Client: My target is the uncharacterized protein y4bD/y4pK from Sinorhizobium fredii, or possibly one domain of it. The site combines a loop rich in histidines, prolines and aromatic residues with strands bearing several arginines.

The target sequence: MRIEFEVTHPFHPWRGQRFVLSTRKQNWGEDRVMFYDADGRLRSLLASWTDVAAPDVFIQIAAGRSFVRPDDLATLAALIEQIERSHGG

The starting antibody Fv: VH: EVQLVQSGAEVKKPGESLKISCKGSGYNFKTSMIGWVRQMPGKGLEWMGIIILDVNLIRYSPSFQGQVTISADKSISTAYLQWSSLKASDTAMYYCARYLTRPELGKSNDYWGQGTLVTVSS VL: QSVLTQPPSVSGAPGQRVTISCTGSSSNIGGFFDVHWYQQLPGTAPKLLIYGWIKRLSGVPDRFSGSKSGTSASLAITGLQSEDEADYYCQSFDEFLLIYVFGGGTKLTVL

Backbone model:
């Protein structure tokens, strides 16, 4: 199932752009969406800055899948660690 | 083509007010974002704030919050930066710059105004 | 202190390669946000060189290139020429401050 979202936060540099959801992660008290841009680069946003978060119900993920390339996993892990440190302070 | 033309240099005294302008042409001004950047003599670029014109929202850098006012008049495609009471420390070059819309990352232009030199001295 | 840290100066002889670093944090460069590079020639307004980490603006020579690793980005200039003598600034968006931030700038001197 192809899920699209729009970046809705008024001050975000990607505001108004639409992307295809790659995966959604809920770690460290954060709810983030991951997606690939037009150049194939992995990107990350807080879900609350998009319309994917509303309403909290209706993500029909029958098979539940995400495609994150191996090279991007280390970057994602580093981001998650840094977010935990930022909110801890 | 796309141009940002700023108002001319200003020589002012401490305590005076000032409003400088940045007029955009060659693109759809009403749906753009305009930022303001200060450069003190011999110093680097400092981000002051941004106005998002389609929703009329303004965000300031914490260092400039309460120090300046950013505004715009969309009917004449002009953004403004203003002070109610200038200080000698406001002496600097001030740039406006259009922020990129990033449709697909393959094409974007960031256009800068020519700068407005503001000199505040007694 | 700038949110993005650049060396105050770098130098190189004509024809050489120099790099200019830009170090941020997980809330900007390390957070998947683009890094843009600007050149400011003496007495002029800044102009965009590199956007989206690695993409050159049209008309920028291919001897200018950008890269990223972790929380840092780099601008490389090969085949250094006297007209490259300028100040160079990196810029990113900071996710927690919700503002754009510049690096402190790097003065490039061509020897």
């Amino acid at each position: 199932m192809r899920i699209e979202f729009e970046v809705t936060h008024p001050f975000h540099p990607w505001r108004g752009q639409r992307f295809v959801l790659s995966t959604r992660k809920q770690n460290w008290g954060e709810d983030r969406v991951m997606f690939y841009d037009a150049d194939g680069r992995l990107r990350s946003l807080l879900a609350s800055w998009t319309d994917v978060a509303a309403p909290d119900v209706f993500i029909q993920i029958a098979a539940g899948r995400s495609f994150v390339r191996p090279d991007d996993l280390a970057t994602l892990a580093a981001l998650i660690e840094q977010i935990e440190r930022s909110h801890g302070g | 083509e796309v141009q940002l033309v700023q108002s001319g240099a200003e020589v002012k005294k401490p305590g005076e007010s000032l409003k400088i302008s940045c007029k955009g042409s060659g693109y759809n001004f009403k749906t753009s974002m305009i930022g303001w950047v200060r450069q003190m003599p011999g110093k680097g670029l400092e981000w002051m704030g941004i106005i998002i014109l389609d929703v009329n929202l303004i965000r300031y850098s914490p260092s400039f919050q309460g120090q300046v006012t950013i505004s715009a008049d969309k009917s004449i495609s002009t953004a403004y930066l203003q002070w109610s009471s200038l200080k000698a420390s406001d002496t600097a070059m001030y740039y406006c710059a259009r922020y990129l819309t990033r449709p697909e990352l393959g094409k974007s232009n960031d256009y800068w105004g020519q700068g407005t030199l503001v000199t505040v001295s007694s | 202190q700038s949110v993005l840290t650049q060396p105050p100066s770098v130098s190189g002889a004509p024809g050489q390669r120099v790099t200019i670093s830009c170090t941020g944090s997980s809330s900007n460069i390390g957070g998947f946000f683009d890094v843009h590079w600007y050149q400011q020639l003496p007495g002029t307004a800044p102009k965009l060189l590199i956007y989206g980490w690695i993409k050159r603006l049209s008309g920028v020579p291919d001897r200018f290139s950008g890269s990223k690793s972790g929380t840092s980005a780099s601008l490389a200039i090969t085949g250094l020429q006297s007209e490259d003598e300028a100040d160079y600034y990196c810029q990113s968006f900071d996710e927690f401050l919700l503002i754009y931030v510049f690096g402190g700038g790097t003065k490039l001197t061509v020897l």

Consultant: All the structures and binding outcomes here come from computation rather than measurement. Binder residues are marked HC or LC, for heavy or light chain, and unmarked residues are the target's. Numbering is sequential along each chain.

Client: Trial 1 combines HC Arg102Ile, HC Pro103Ser, LC Phe33Glu and LC Leu98Glu. HC Arg102 has no steady contact, HC Pro103 grazes Gln17, LC Phe33 rests on His12 and Pro13, and LC Leu98 on His9 and Trp49. Is this variant a weaker or stronger partner?

Consultant: Far stronger, by prediction, so it becomes the running best. The pose shifts. HC Ile102 lies against Pro13 and Trp14 and forms a backbone hydrogen bond with Pro13, while LC Glu33 and LC Glu98 hydrogen-bond to His12 and His9 respectively. Better packing and polar partners for the histidines may both help, but no single mutation can take the credit.

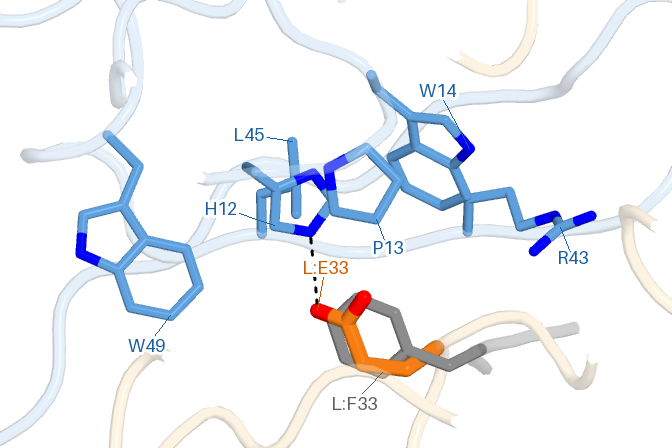
LC Phe33Glu, with the old side chain gray, the new one orange, and target residues including His12, Pro13 and Trp14 blue. The close-ups each come from a single predicted structure, whose polar contacts are dashed; the description keeps to bonds found in a majority of the models.

Client: Trial 2 pairs HC Ile52Ala with LC Phe96Ser. The isoleucine touches Pro10 and Phe11; the phenylalanine has no lasting contact. What is the net effect on binding?

Consultant: A predicted net gain, and both carry forward. HC Ala52 still touches Phe11, whose backbone gains a hydrogen bond from LC Tyr100. The smaller side chain may let the target loop settle, though either mutation could be responsible.

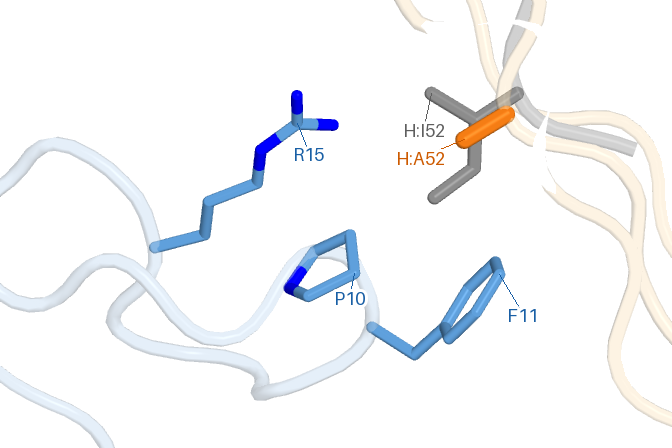
HC Ile52Ala with Pro10, Phe11 and Arg15.

Client: Trial 3 is HC Ile58Phe with LC Phe93Asn. The isoleucine grazes Phe11, and LC Phe93 sits against His12, Pro13 and Trp49. Tell me whether binding is better or worse than the running best.

Consultant: Far worse, as modelled. HC Phe58 remains peripheral, while LC Asn93 scarcely reaches those three residues. Lost aromatic packing is the likelier cause, though it isn't isolated.

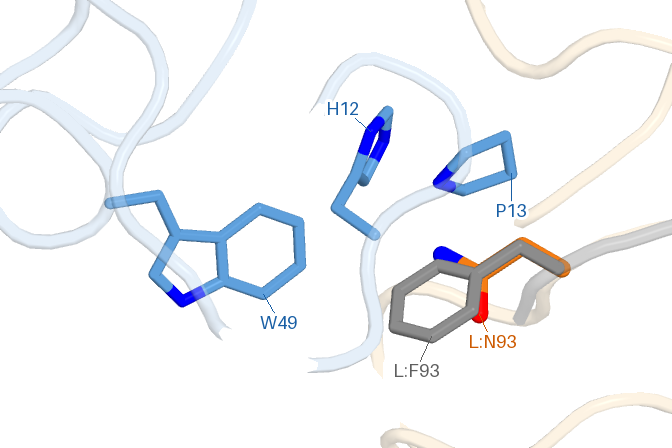
LC Phe93Asn with His12, Pro13 and Trp49, the old binder overlaid on the new pose.

Client: Trial 4 is LC Phe32Tyr with LC Ile99Val. The phenylalanine touches Met34, Arg43 and Ser44; the isoleucine has no regular partner. Rate the pair as positive, negative or null for affinity.

Consultant: Null is the prediction, so neither is kept. LC Tyr32 preserves those contacts and adds Leu42, and LC Val99 stays unengaged. Both changes seem too conservative to matter.

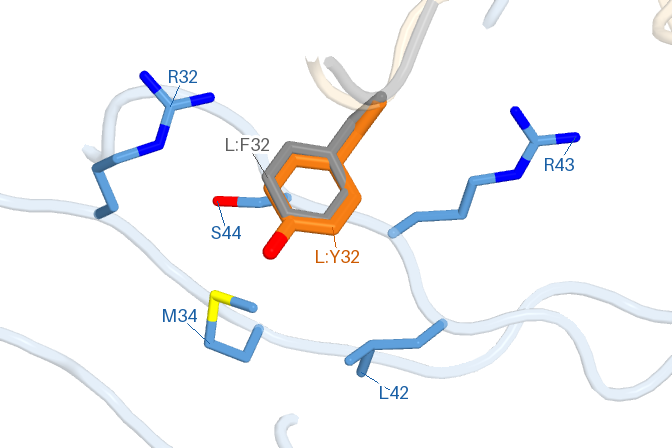
LC Phe32Tyr with Met34, Leu42, Arg43 and Ser44.

Client: Trial 5, LC Tyr100Val, replaces the residue that bonds to Phe11's backbone and leans on Pro13. Can I order it without worrying about losing binding?

Consultant: No, predicted binding drops sharply. Valine holds neither contact, and HC Ile102 also loses Pro13. The tyrosine's reach and hydroxyl probably help anchor the target loop.

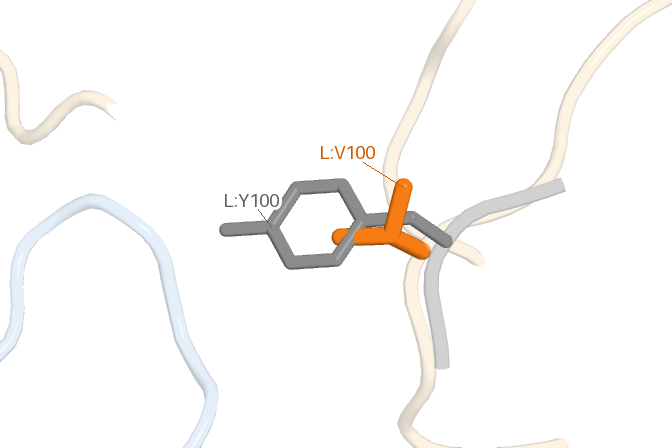
LC Tyr100Val, the old binder overlaid on the new pose, with no target residue near enough to draw.

Client: Trial 6 is LC Ile54Asp, where isoleucine only brushes Arg41. A weaker or stronger partner?

Consultant: Slightly stronger in the model, making it the running best. LC Asp54 forms a salt bridge with Arg41. That may help, or a polar residue may simply suit this charged edge.

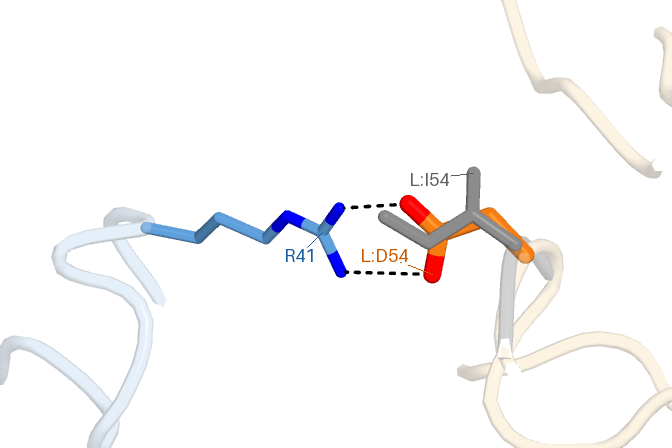
LC Ile54Asp with Arg41.

Client: Trial 7 combines HC Arg59Leu, HC Ile102Tyr, LC Asp34Val and LC Phe93Gln. Together the old residues cover Phe11 through Trp14 and Trp49, with LC Asp34 hydrogen-bonding to Trp14 and salt-bridging Arg43. What is the net effect?

Consultant: A large predicted loss. No reliable pose emerges, so contacts cannot explain it or single out a mutation.

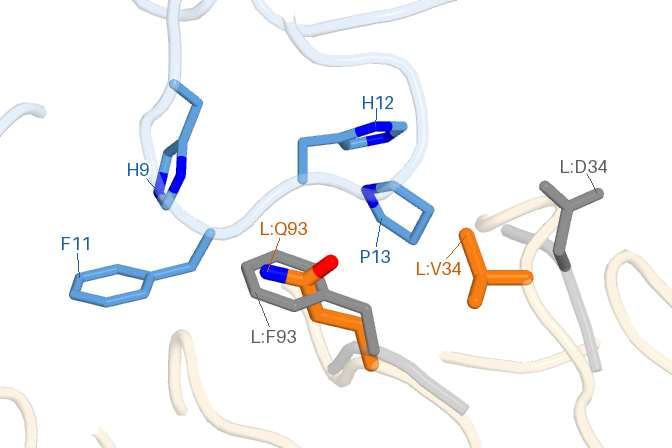
LC Phe93Gln and LC Asp34Val with His9, Phe11, His12 and Pro13, the old binder overlaid on the new pose.

Client: Trial 8 is LC Phe32Tyr alone. The phenylalanine now touches Met34, Leu42, Arg43 and Ser44, and its backbone bonds to Arg43. Better or worse than the running best?

Consultant: Neither; predicted binding is about equal, and phenylalanine stays. Tyrosine makes the same contacts, so its hydroxyl apparently adds nothing.

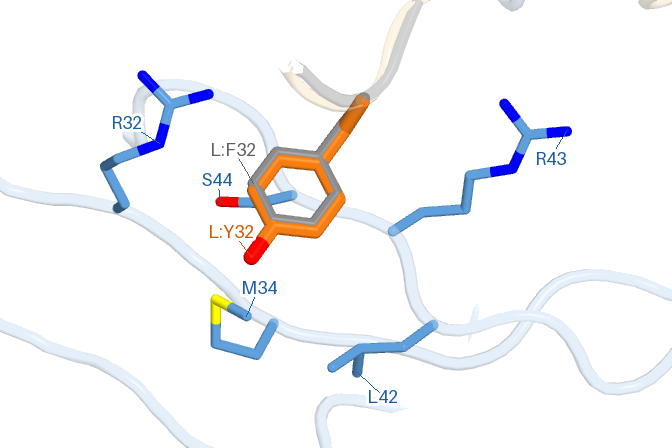
LC Phe32Tyr with Met34, Leu42, Arg43 and Ser44.

Client: Trial 9 combines HC Leu57Val, LC Phe32Gln, LC Asp54Trp and LC Tyr100Phe. The leucine touches Pro10 and Phe11, LC Phe32 the strands, the aspartate Arg41, and the tyrosine Phe11 and Pro13. How do you rate it for affinity?

Consultant: Negative, by prediction. HC Val57 keeps only Phe11, LC Gln32 trades packing for hydrogen bonds to Ser44, LC Trp54 meets Asp39 instead of Arg41, and LC Phe100 loses steady contact. Any of these could contribute.

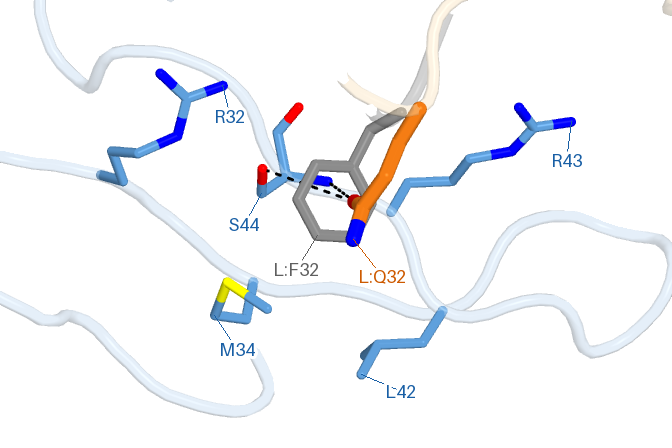
LC Phe32Gln with Met34, Leu42, Arg43 and Ser44.

Client: Trial 10 is LC Trp53Asp, replacing a ring that lies against Arg41 and Arg43. Can I order it without losing binding?

Consultant: Yes, binding is expected to hold steady, though the running best is unchanged. Aspartate forms salt bridges with both arginines, plausibly offsetting the lost packing.

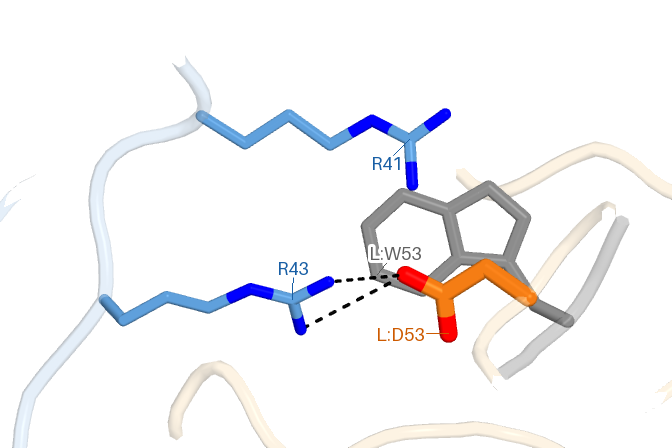
LC Trp53Asp with Arg41 and Arg43.

Client: Trial 11 pairs LC Glu33His with LC Asp34Leu. The glutamate bonds to His12, the aspartate to Trp14 and Arg43. Is this partner weaker or stronger?

Consultant: Far weaker, the model suggests. LC His33 merely grazes Arg43, and LC Leu34 rests on Pro13 and Trp14. Both hydrogen bonds and the salt bridge vanish, and nonpolar contact seems a poor substitute.

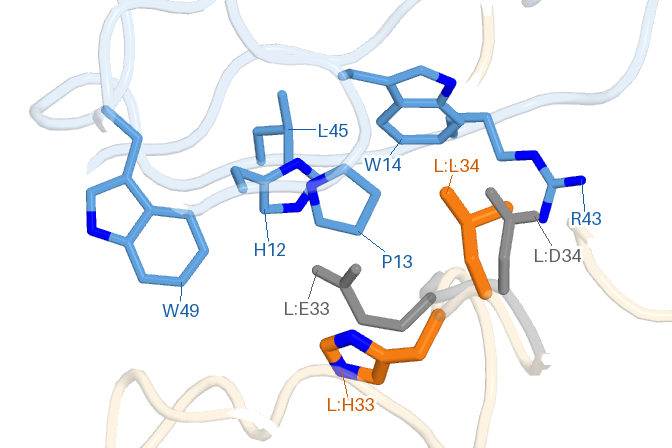
LC Asp34Leu and LC Glu33His with His12, Pro13, Trp14 and Arg43.

Client: Trial 12 joins HC Thr101Phe to LC Tyr100Val. Both old residues touch Pro13, and the tyrosine also holds Phe11. What is the net effect on binding?

Consultant: A large computed loss. The pose shifts, with HC Phe101 against Leu79 and LC Val100 disengaged. The valine was damaging alone, so it may be explanation enough.

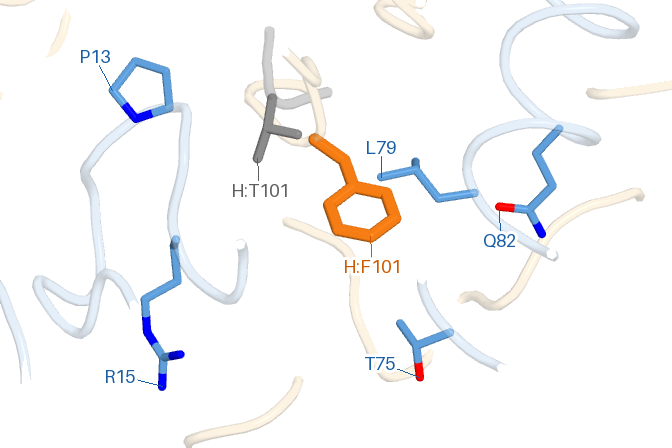
HC Thr101Phe with Pro13, Leu79 and Gln82, the old binder overlaid on the new pose.

Client: Trial 13 is LC Asp54Asn, at the salt bridge with Arg41. Does it bind better or worse?

Consultant: Neither; modelled binding looks about equal, and aspartate stays. Asparagine makes no steady contact, which suggests that bridge contributes little.

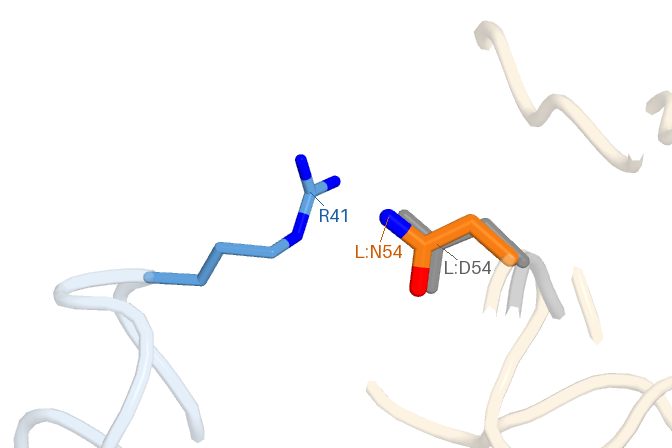
LC Asp54Asn with Arg41.

Client: Trial 14 is LC Asp34Trp with LC Lys55Tyr. The aspartate engages Trp14 and Arg43; the lysine pairs with Asp39, close to Arg41. Positive, negative or null for affinity?

Consultant: Strongly negative, as predicted. LC Trp34 presses on Pro13 and Trp14, LC Tyr55 finds no partner, and LC Phe32 loses much of its hold on the strands. Two lost salt bridges and added bulk are plausible causes.

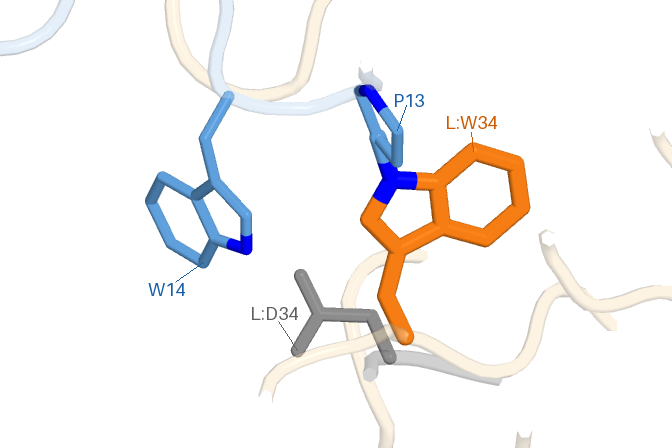
LC Asp34Trp with Pro13 and Trp14, the old binder overlaid on the new pose.

Client: Trial 15 pairs LC Phe32Tyr with LC Glu95Phe. LC Phe32 lies on the strands, while the glutamate salt-bridges Arg32 and touches Trp49. Can I order this without risking binding?

Consultant: No, binding is expected to fall steeply. LC Phe95 touches both residues but cannot pair with the arginine's charge. Since LC Phe32Tyr was neutral alone, replacing the glutamate is probably responsible.

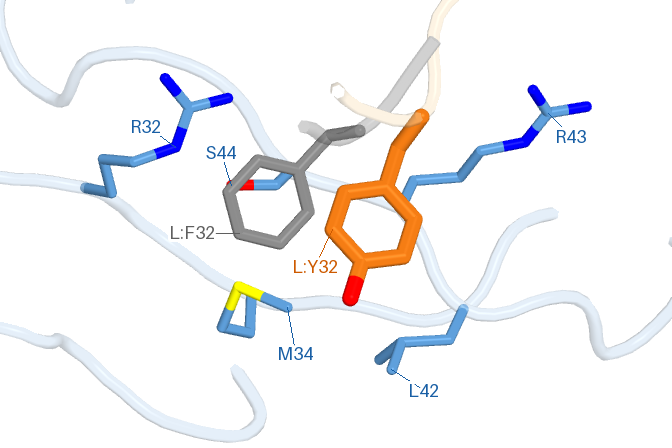
LC Phe32Tyr with Arg32, Met34, Leu42, Arg43 and Ser44.

Client: Trial 16 is HC Ile102Trp. The isoleucine nestles against Pro13 and Trp14, with a backbone bond to Pro13. A weaker or stronger partner?

Consultant: Weaker, by prediction. Tryptophan keeps those contacts, but LC Asp34 loses its hydrogen bond to Trp14, perhaps because the larger ring crowds that spot.

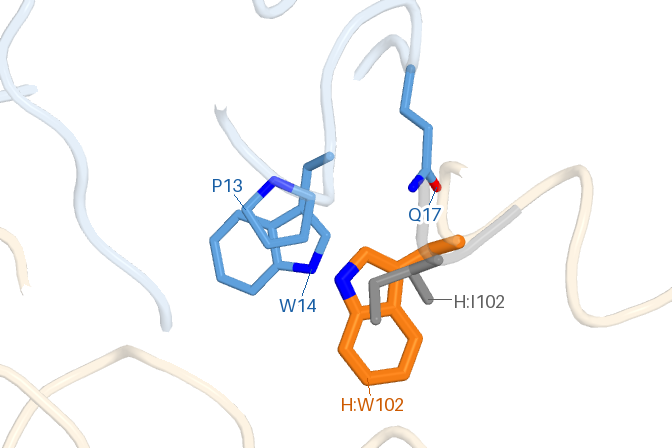
HC Ile102Trp with Pro13, Trp14 and Gln17.

Client: Which design is best overall?

Consultant: The one from trial 6, predicted to bind far better than the start. It carries HC Ile52Ala, HC Arg102Ile, HC Pro103Ser, LC Phe33Glu, LC Ile54Asp, LC Phe96Ser and LC Leu98Glu.

Its sequence: VH: EVQLVQSGAEVKKPGESLKISCKGSGYNFKTSMIGWVRQMPGKGLEWMGIIALDVNLIRYSPSFQGQVTISADKSISTAYLQWSSLKASDTAMYYCARYLTISELGKSNDYWGQGTLVTVSS VL: QSVLTQPPSVSGAPGQRVTISCTGSSSNIGGFEDVHWYQQLPGTAPKLLIYGWDKRLSGVPDRFSGSKSGTSASLAITGLQSEDEADYYCQSFDESLEIYVFGGGTKLTVL

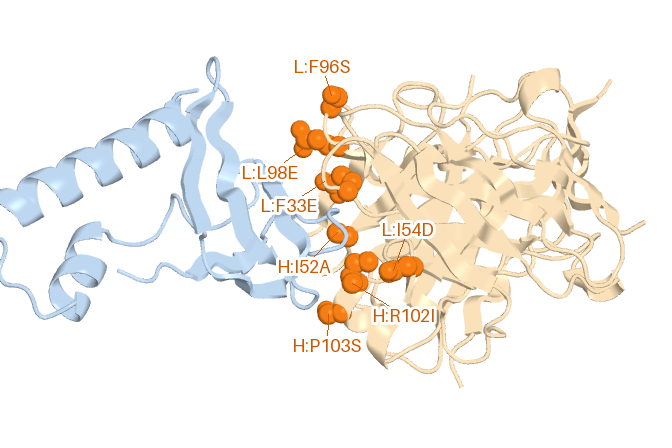
The final complex, with the target pale blue, the binder pale orange and side chains that differ from the start as orange spheres.

Client: What does this target want from a binder?

Consultant: The predictions favor close packing around the loop from Phe11 to Trp14, with tyrosine at LC 100, an aromatic ring at LC 93, isoleucine at HC 102 and perhaps a small residue at HC 52. They also favor acids facing polar partners: LC Asp34 for Trp14 and Arg43, LC Glu95 for Arg32, and LC Glu33 and LC Glu98 for the histidines. The evidence is cleanest for LC 100, LC 95 and HC 102; the rest comes from combined mutations.

There is latitude for phenylalanine or tyrosine at LC 32, tryptophan or aspartate at LC 53, and aspartate or asparagine at LC 54. The predictions argue against shrinking LC 93 or LC 100, putting hydrophobic residues at LC 34 or LC 95, and enlarging HC 102 to tryptophan.